# Editing a nanobody against a plasmid stabilization system protein

The target was a plasmid stabilization system protein from Bacteroidia, possibly a single domain of it. The binding site lay mainly on helices in its N-terminal half, with an adjoining strand.

Target sequence: MALKIKWTEEAEETFDAVIEYLENKWTEKEARNFAQKTNKVIEQIQKNPYQFKASAVENVRKALVTKHNSLFYNVNEEDSIIELYSFWDNRKDPGKLQY

The binder was a 118-residue nanobody, numbered here sequentially along its chain and not by an antibody scheme.

Starting sequence: QVQLVETGGGLVQAGGSLRLSCATSGFLRNVFIAGWYRQAPGKERELVASIFGRTLTEYADSVKGRFTISRDNAKNTISLEMNSLKPDDTAVYYCNIILWGGRGDNNWGQGTQVTVSS

Predicted complex (target, then binder):
Amino acid sequence: MALKIKWTEEAEETFDAVIEYLENKWTEKEARNFAQKTNKVIEQIQKNPYQFKASAVENVRKALVTKHNSLFYNVNEEDSIIELYSFWDNRKDPGKLQY
Amino acid sequence: QVQLVETGGGLVQAGGSLRLSCATSGFLRNVFIAGWYRQAPGKERELVASIFGRTLTEYADSVKGRFTISRDNAKNTISLEMNSLKPDDTAVYYCNIILWGGRGDNNWGQGTQVTVSS
Repeated sequence: MALKIKWTEEAEETFDAVIEYLENKWTEKEARNFAQKTNKVIEQIQKNPYQFKASAVENVRKALVTKHNSLFYNVNEEDSIIELYSFWDNRKDPGKLQY
Repeated sequence: QVQLVETGGGLVQAGGSLRLSCATSGFLRNVFIAGWYRQAPGKERELVASIFGRTLTEYADSVKGRFTISRDNAKNTISLEMNSLKPDDTAVYYCNIILWGGRGDNNWGQGTQVTVSS
């Protein structure tokens, strides 16, 4: 049975922030490419939820979406859900990372 | 599977407006791409408009500037506002969605007829 995807409010907000940044600083094409890469990463997580590295926080994993952006998520086996937590700009201060 | 129900079609005179709605049974937060397609008799189904997220839109050249796609996550609806309608816009209109992680499996509603008279 495939694991369901659950978007947290933070994941939605940070995804939208990346999209808005790419539209404004680059192009709509770059924003669409990011959305497509995100979709591919989500597909990969659904196929093998533990293939990406663990983060510093227990039960939270990090998947690279682009060289500049990572997706933090967890696998909730009890509920059969993959929870998307946040899109993080890898160029930001790692001391501010909650994950 | 997400169920889709299109509404809002009808008969309208050229130059008129219609608003189509697509109600979904699931939360739109899980939708990667939503789109409206149309099929006139004897023709292939063609893309009319699509939307990624809230703001990334794409339109067929024949409707650009006249049609607007939008989504309302609170109501779980995807809408197509059609202005300056032409007889060539006459078709059955279908909505379609692709969920995150998916590849665009055929998840279609029954369609809604739009007829534009001259």

All structures were computed, and the effect of each edit was inferred from the modelled interface, not measured. Each design was built from, and compared with, the best one so far, called the template.

At the start, the binder's CDR1 placed R29 beside target E12 and F32 against target A35, Q36 and N39. CDR2 reached target residues between D16 and R32. In CDR3, W100 lay against target W7, F15, T38, N39 and I42.

## The CDR1 and CDR2 contacts

For the CDR1 edit N30V, the prediction was greatly impaired binding. Binder N30 had only grazed target I5 and W7, and with valine the nanobody could not be placed reliably. Such light contacts did not explain so large a loss. Asparagine may have supported a loop shape that β-branched valine could not. The edit was dropped.

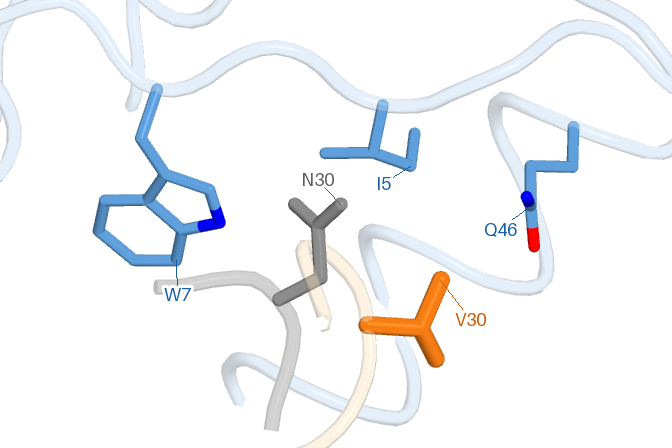
N30V is laid onto the template's pose near target I5, W7 and Q46, with the old side chain in gray, the new one in orange and target residues in blue. Each close-up shows one of several predicted models, with close polar atoms joined by dashes; some don't hold up in repeat predictions, and the text doesn't count them.

In predicted binding, the CDR2 variant T55S was about unchanged. Binder T55 had brushed target E23, whereas serine made no consistent contact. Nearby, binder R54 gained packing with target D16, and binder L56 with target E28. Threonine's methyl group apparently contributed little, and the template was kept.

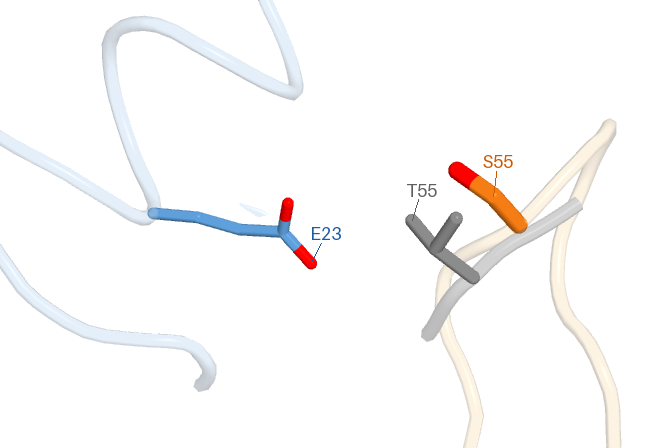
T55S is shown with target E23.

R29F in CDR1 with L56F in CDR2 merited a look because the pair sharply impaired predicted binding. Binder R29 had formed a salt bridge with target E12, and binder L56 had nestled among target I19, E23, A31 and R32. The variant had no dependable pose and was discarded. A rigid ring may have fitted poorly in leucine's space, but neither edit could be blamed separately.

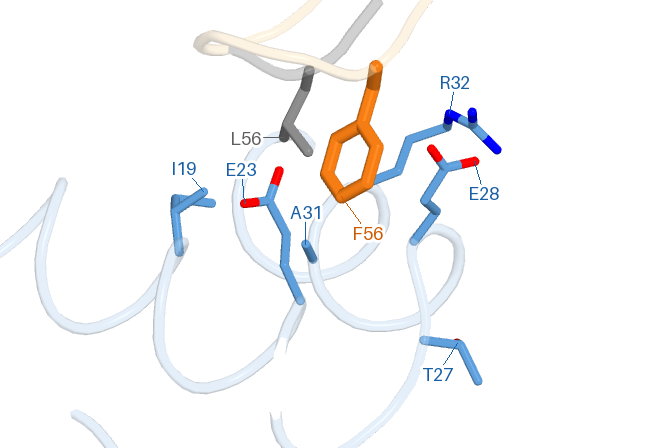
L56F is shown among target I19, E23, T27, E28, A31 and R32.

## Charged side chains and the CDR3 loop

Checked computationally, T55N with the CDR3 edit R103N looked like a large downgrade. Binder T55 had only skimmed target E23, while binder R103 had formed a salt bridge with target E43. Neutral asparagine could not replace that charge pairing, but with two edits and no reliable structure, the cause remained open. Neither edit was kept.

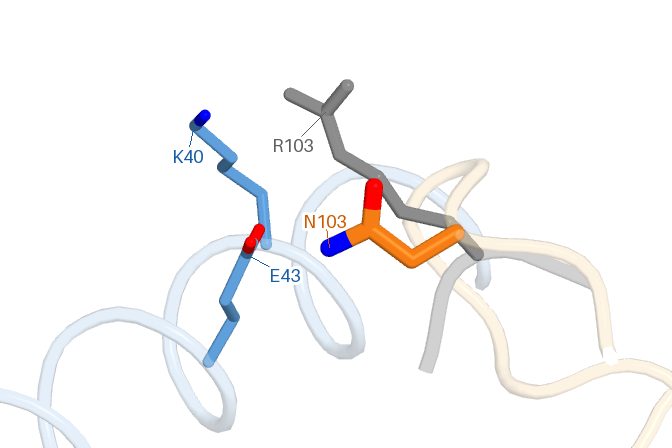
R103N is laid onto the template's pose beside target K40 and E43.

Against the target, the variant carrying R29S in CDR1 and G104D in CDR3 was predicted to perform better than the template. Binder S29 gave up arginine's packing and salt bridge with target E12, retaining only a light touch on target W7 and E12. Binder position 104 had no steady contact as either glycine or aspartate. The contacts therefore did not explain the gain, although they suggested that this salt bridge was dispensable, as exposed ones often are. Both edits entered the template.

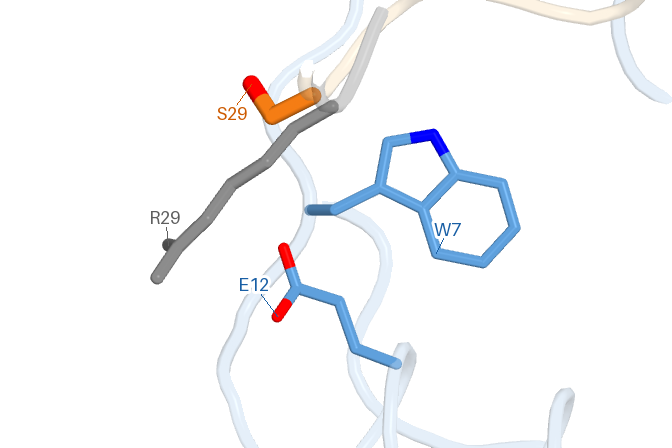
R29S is shown with target W7 and E12.

Following G101W in CDR3, predicted affinity fell far below the template's. The backbone of binder G101 had hydrogen-bonded to target N39, and the tryptophan variant yielded no trustworthy pose. Glycine lets a chain approach a surface closely and adopt angles that other residues resist. A large side chain probably interfered with one or both, and G101 was retained.

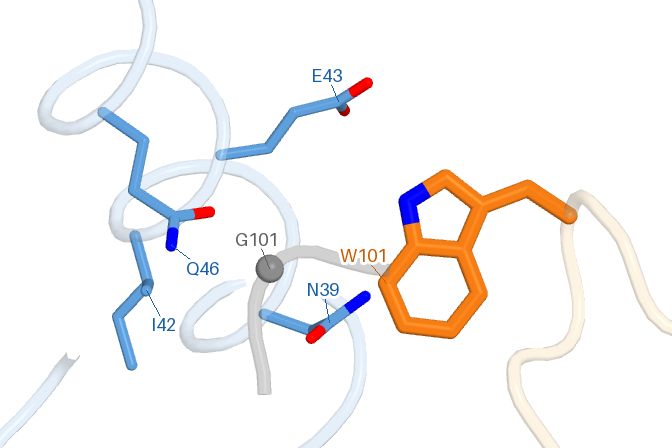
G101W is laid onto the template's pose near target N39, I42, E43 and Q46.

## The helical face and its neighboring loops

For T55I, the prediction was improved binding. Binder T55, which in this template only grazed target D16 and I19, gave way to an isoleucine that sat firmly against target D16, I19 and E20. Binder F52 also gained contact with target A35. Isoleucine keeps threonine's branching but replaces the hydroxyl with an ethyl group, which probably suited I19 and the carbon stems of the acidic residues. Even a charged helix can offer a nonpolar patch. This design became the template.

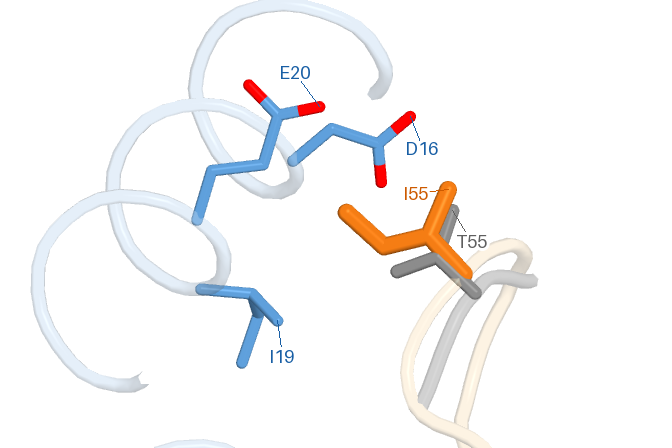
T55I is shown against target D16, I19 and E20.

In predicted binding, the variant combining F32L in CDR1 with the reversion I55T was severely impaired. It removed both the binder's ring against target A35, Q36 and N39 and its isoleucine against target D16, I19 and E20. No convincing pose emerged. Threonine had been workable earlier, so the loss of the flat ring may have added to the damage, though F32L was not tested alone. The template stood.

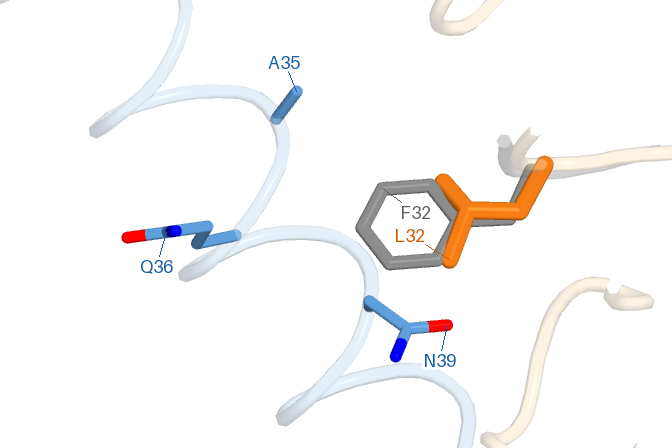
F32L is shown with target A35, Q36 and N39.

F32Y with the CDR3 edit G102L deserved attention because it greatly weakened predicted binding. Binder Y32 still met target A35 and N39 but lost Q36. Binder L102 merely brushed target N39 and Q46, without the backbone hydrogen bond to N39 that glycine had made. Binder N30 also lost its packing with target I5. Both edits added bulk near N39, so crowding by either was plausible, and neither was carried forward.

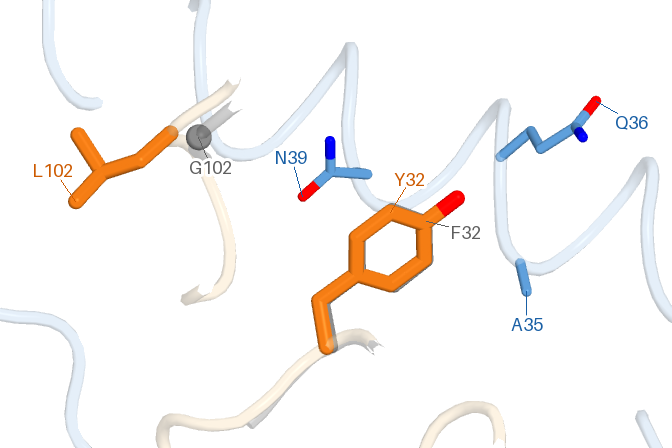
F32Y and G102L are shown around target A35, Q36 and N39.

Checked computationally, I55Y looked like a major downgrade. Binder Y55 kept contact with target D16 but lost isoleucine's hold on I19 and E20. Packing also disappeared between binder F52 and target A35, and between binder R54 and target E12. The patch seemed to suit a compact aliphatic group: serine and threonine reached too little of it, while tyrosine was probably too long and rigid. I55 stayed.

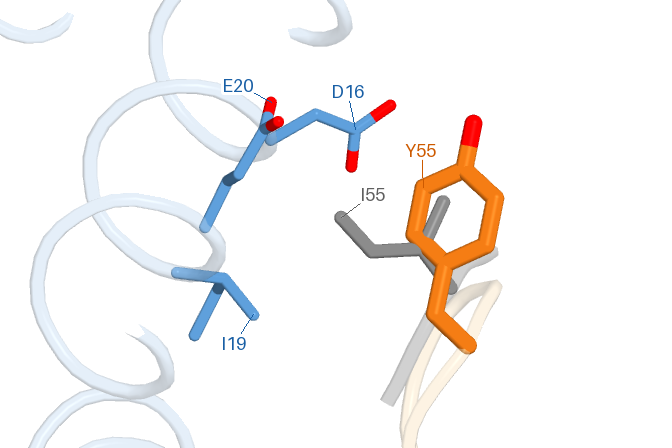
I55Y is shown with target D16, I19 and E20.

The variant carrying N30S and L56I was predicted to perform far worse than the template. Binder N30 had rested against target I5, which serine scarcely reached. Binder I56 kept leucine's contacts with target A31 and R32 but exchanged E23 for I19 and E28, while binder F52 lost target A35. Isoleucine branches closer to the backbone than leucine and may have shifted CDR2, although N30S could equally have been responsible. Both were dropped.

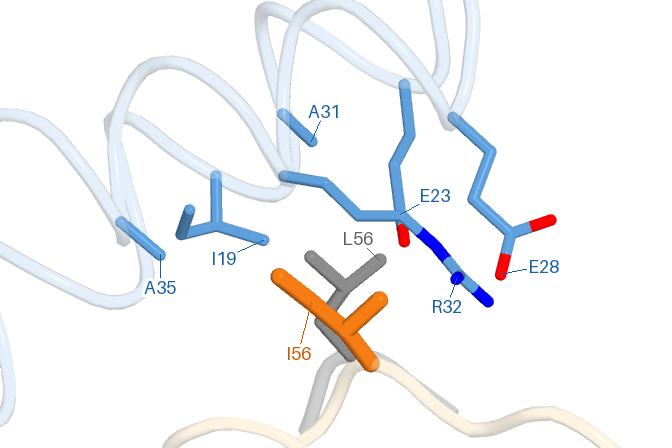
L56I is shown among target I19, E23, E28, A31, R32 and A35.

Following F52Y in CDR2 and R103S in CDR3, predicted affinity increased. Binder Y52 remained against target R32 but lost A35, and binder N30 lost its packing with target I5. Binder R103 had paired with target E43 while also lying near the positive target K40, whereas serine made no lasting contact. Relief of that repulsion may have offset the lost salt bridge, and a tyrosine ring is a good partner for arginine. The credit could not be divided, and both edits joined the template.

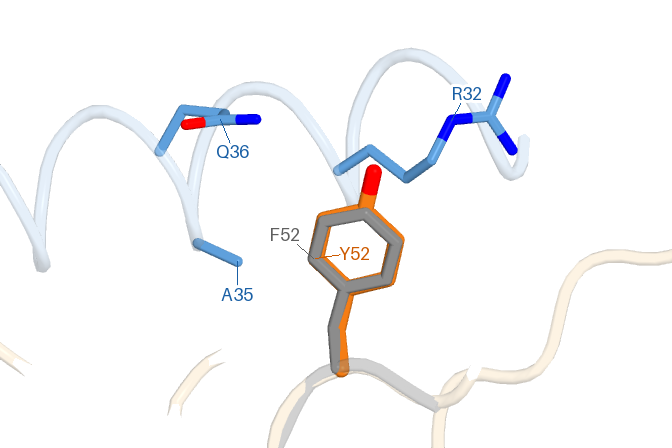
F52Y is shown with target R32, A35 and Q36.

## Around target N39 and across to CDR2

For F32I with G101R, the prediction was heavily impaired binding. Binder F32 and G101 had both engaged target N39, one through its side chain and the other through its backbone, and the variant could not be positioned with confidence. The result was consistent with a need for a ring at 32, for glycine at 101, or for both. The template was retained.

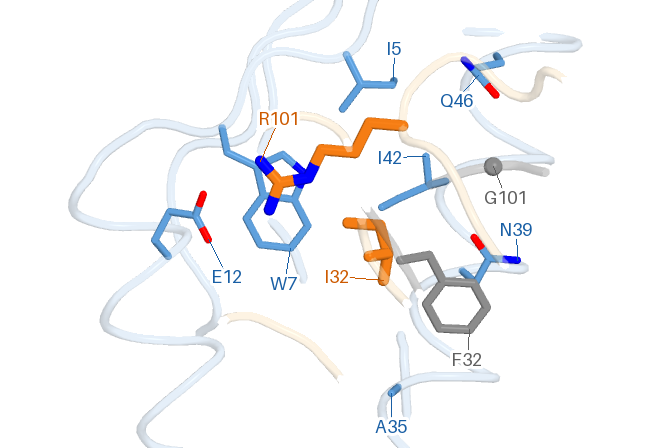
G101R and F32I are laid onto the template's pose near target W7, A35, N39 and I42.

In predicted binding, the double reversion Y52F and I55T was much weaker. Binder F52 met target R32 just as tyrosine had, but binder T55 only skimmed target I19 and E23 in place of isoleucine's close fit with D16, I19 and E20. Binder R54 moved its packing from target E12 to D16. Together with the earlier T55I result, this pointed toward position 55, without excluding a role for 52. Neither reversion was kept.

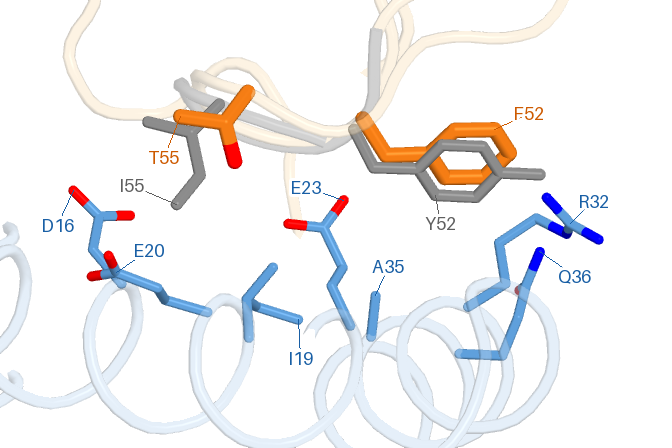
I55T and Y52F are shown with target D16, I19, E20, E23 and R32.

I55T with G101Y was worth examining because it steeply reduced predicted binding. The edits struck both the binder's packing against target D16, I19 and E20 and its backbone approach to target N39, and no reliable pose resulted. Either could have mattered, though every large residue tried at binder position 101 had accompanied an uncertain pose. The design was set aside.

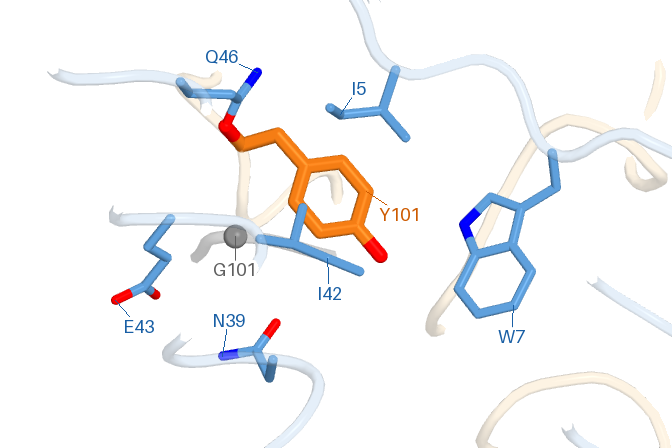
G101Y is laid onto the template's pose near target W7, N39, I42, E43 and Q46.

Checked computationally, N30D with G102A looked about even with the template. Binder N30 had grazed target I5 and W7, and aspartate still grazed I5. Binder A102 preserved the backbone hydrogen bond to target N39, and binder Y52 gained contact with target A35. Aspartate closely resembles asparagine in shape, which may explain why it was tolerated when valine was not. Likewise, a methyl group apparently fitted at 102. With no clear gain, the template was kept.

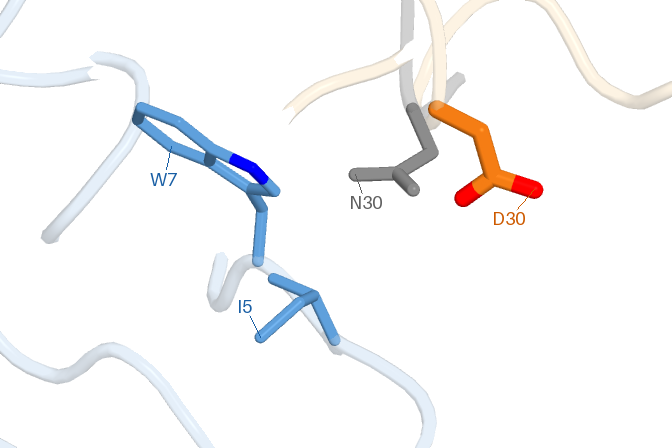
N30D is shown with target I5 and W7.

## The assembled interface

The best design carried R29S, F52Y, T55I, R103S and G104D. It was predicted to bind far better than the starting nanobody, and its interface was modelled with confidence.

Final sequence: QVQLVETGGGLVQAGGSLRLSCATSGFLSNVFIAGWYRQAPGKERELVASIYGRILTEYADSVKGRFTISRDNAKNTISLEMNSLKPDDTAVYYCNIILWGGSDDNNWGQGTQVTVSS

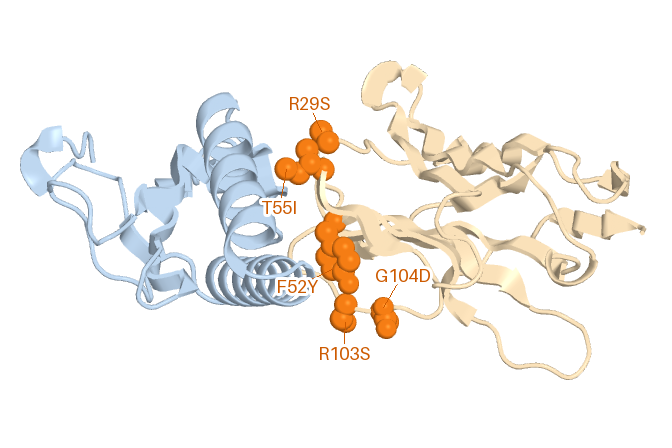
The final complex is shown with the target in pale blue, the binder in pale orange and the side chains that differ from the start as orange spheres.

## What this target wants from a binder

The predictions favored a compact hydrophobic side chain at binder position 55, with isoleucine covering target D16, I19 and E20. This was the only gain traced to a single edit. The best design also kept binder L56 against target I19, E23, A31 and R32, and binder F32 against target A35, Q36 and N39. Replacements at both fared badly, though always alongside another edit.

In CDR3, the favored arrangement held binder W100 against target W7, F15, T38, N39 and I42, followed by small residues whose backbones hydrogen-bonded to N39: glycine at 101, and glycine or alanine at 102. In CDR2, binder Y52 and E58 met target R32, while binder R54 formed salt bridges with target E12 and D16. W100, R54 and E58 were never edited, so their importance rested on modelled contacts alone.

The predictions argued against bulk at binder position 101, tyrosine at 55 and valine at 30, where asparagine or aspartate suited. They did not require the arginines at 29 and 103, each of which gave way to serine in an improved design. Overall, they favored close shape matching and room for the CDR3 backbone over preserving every salt bridge.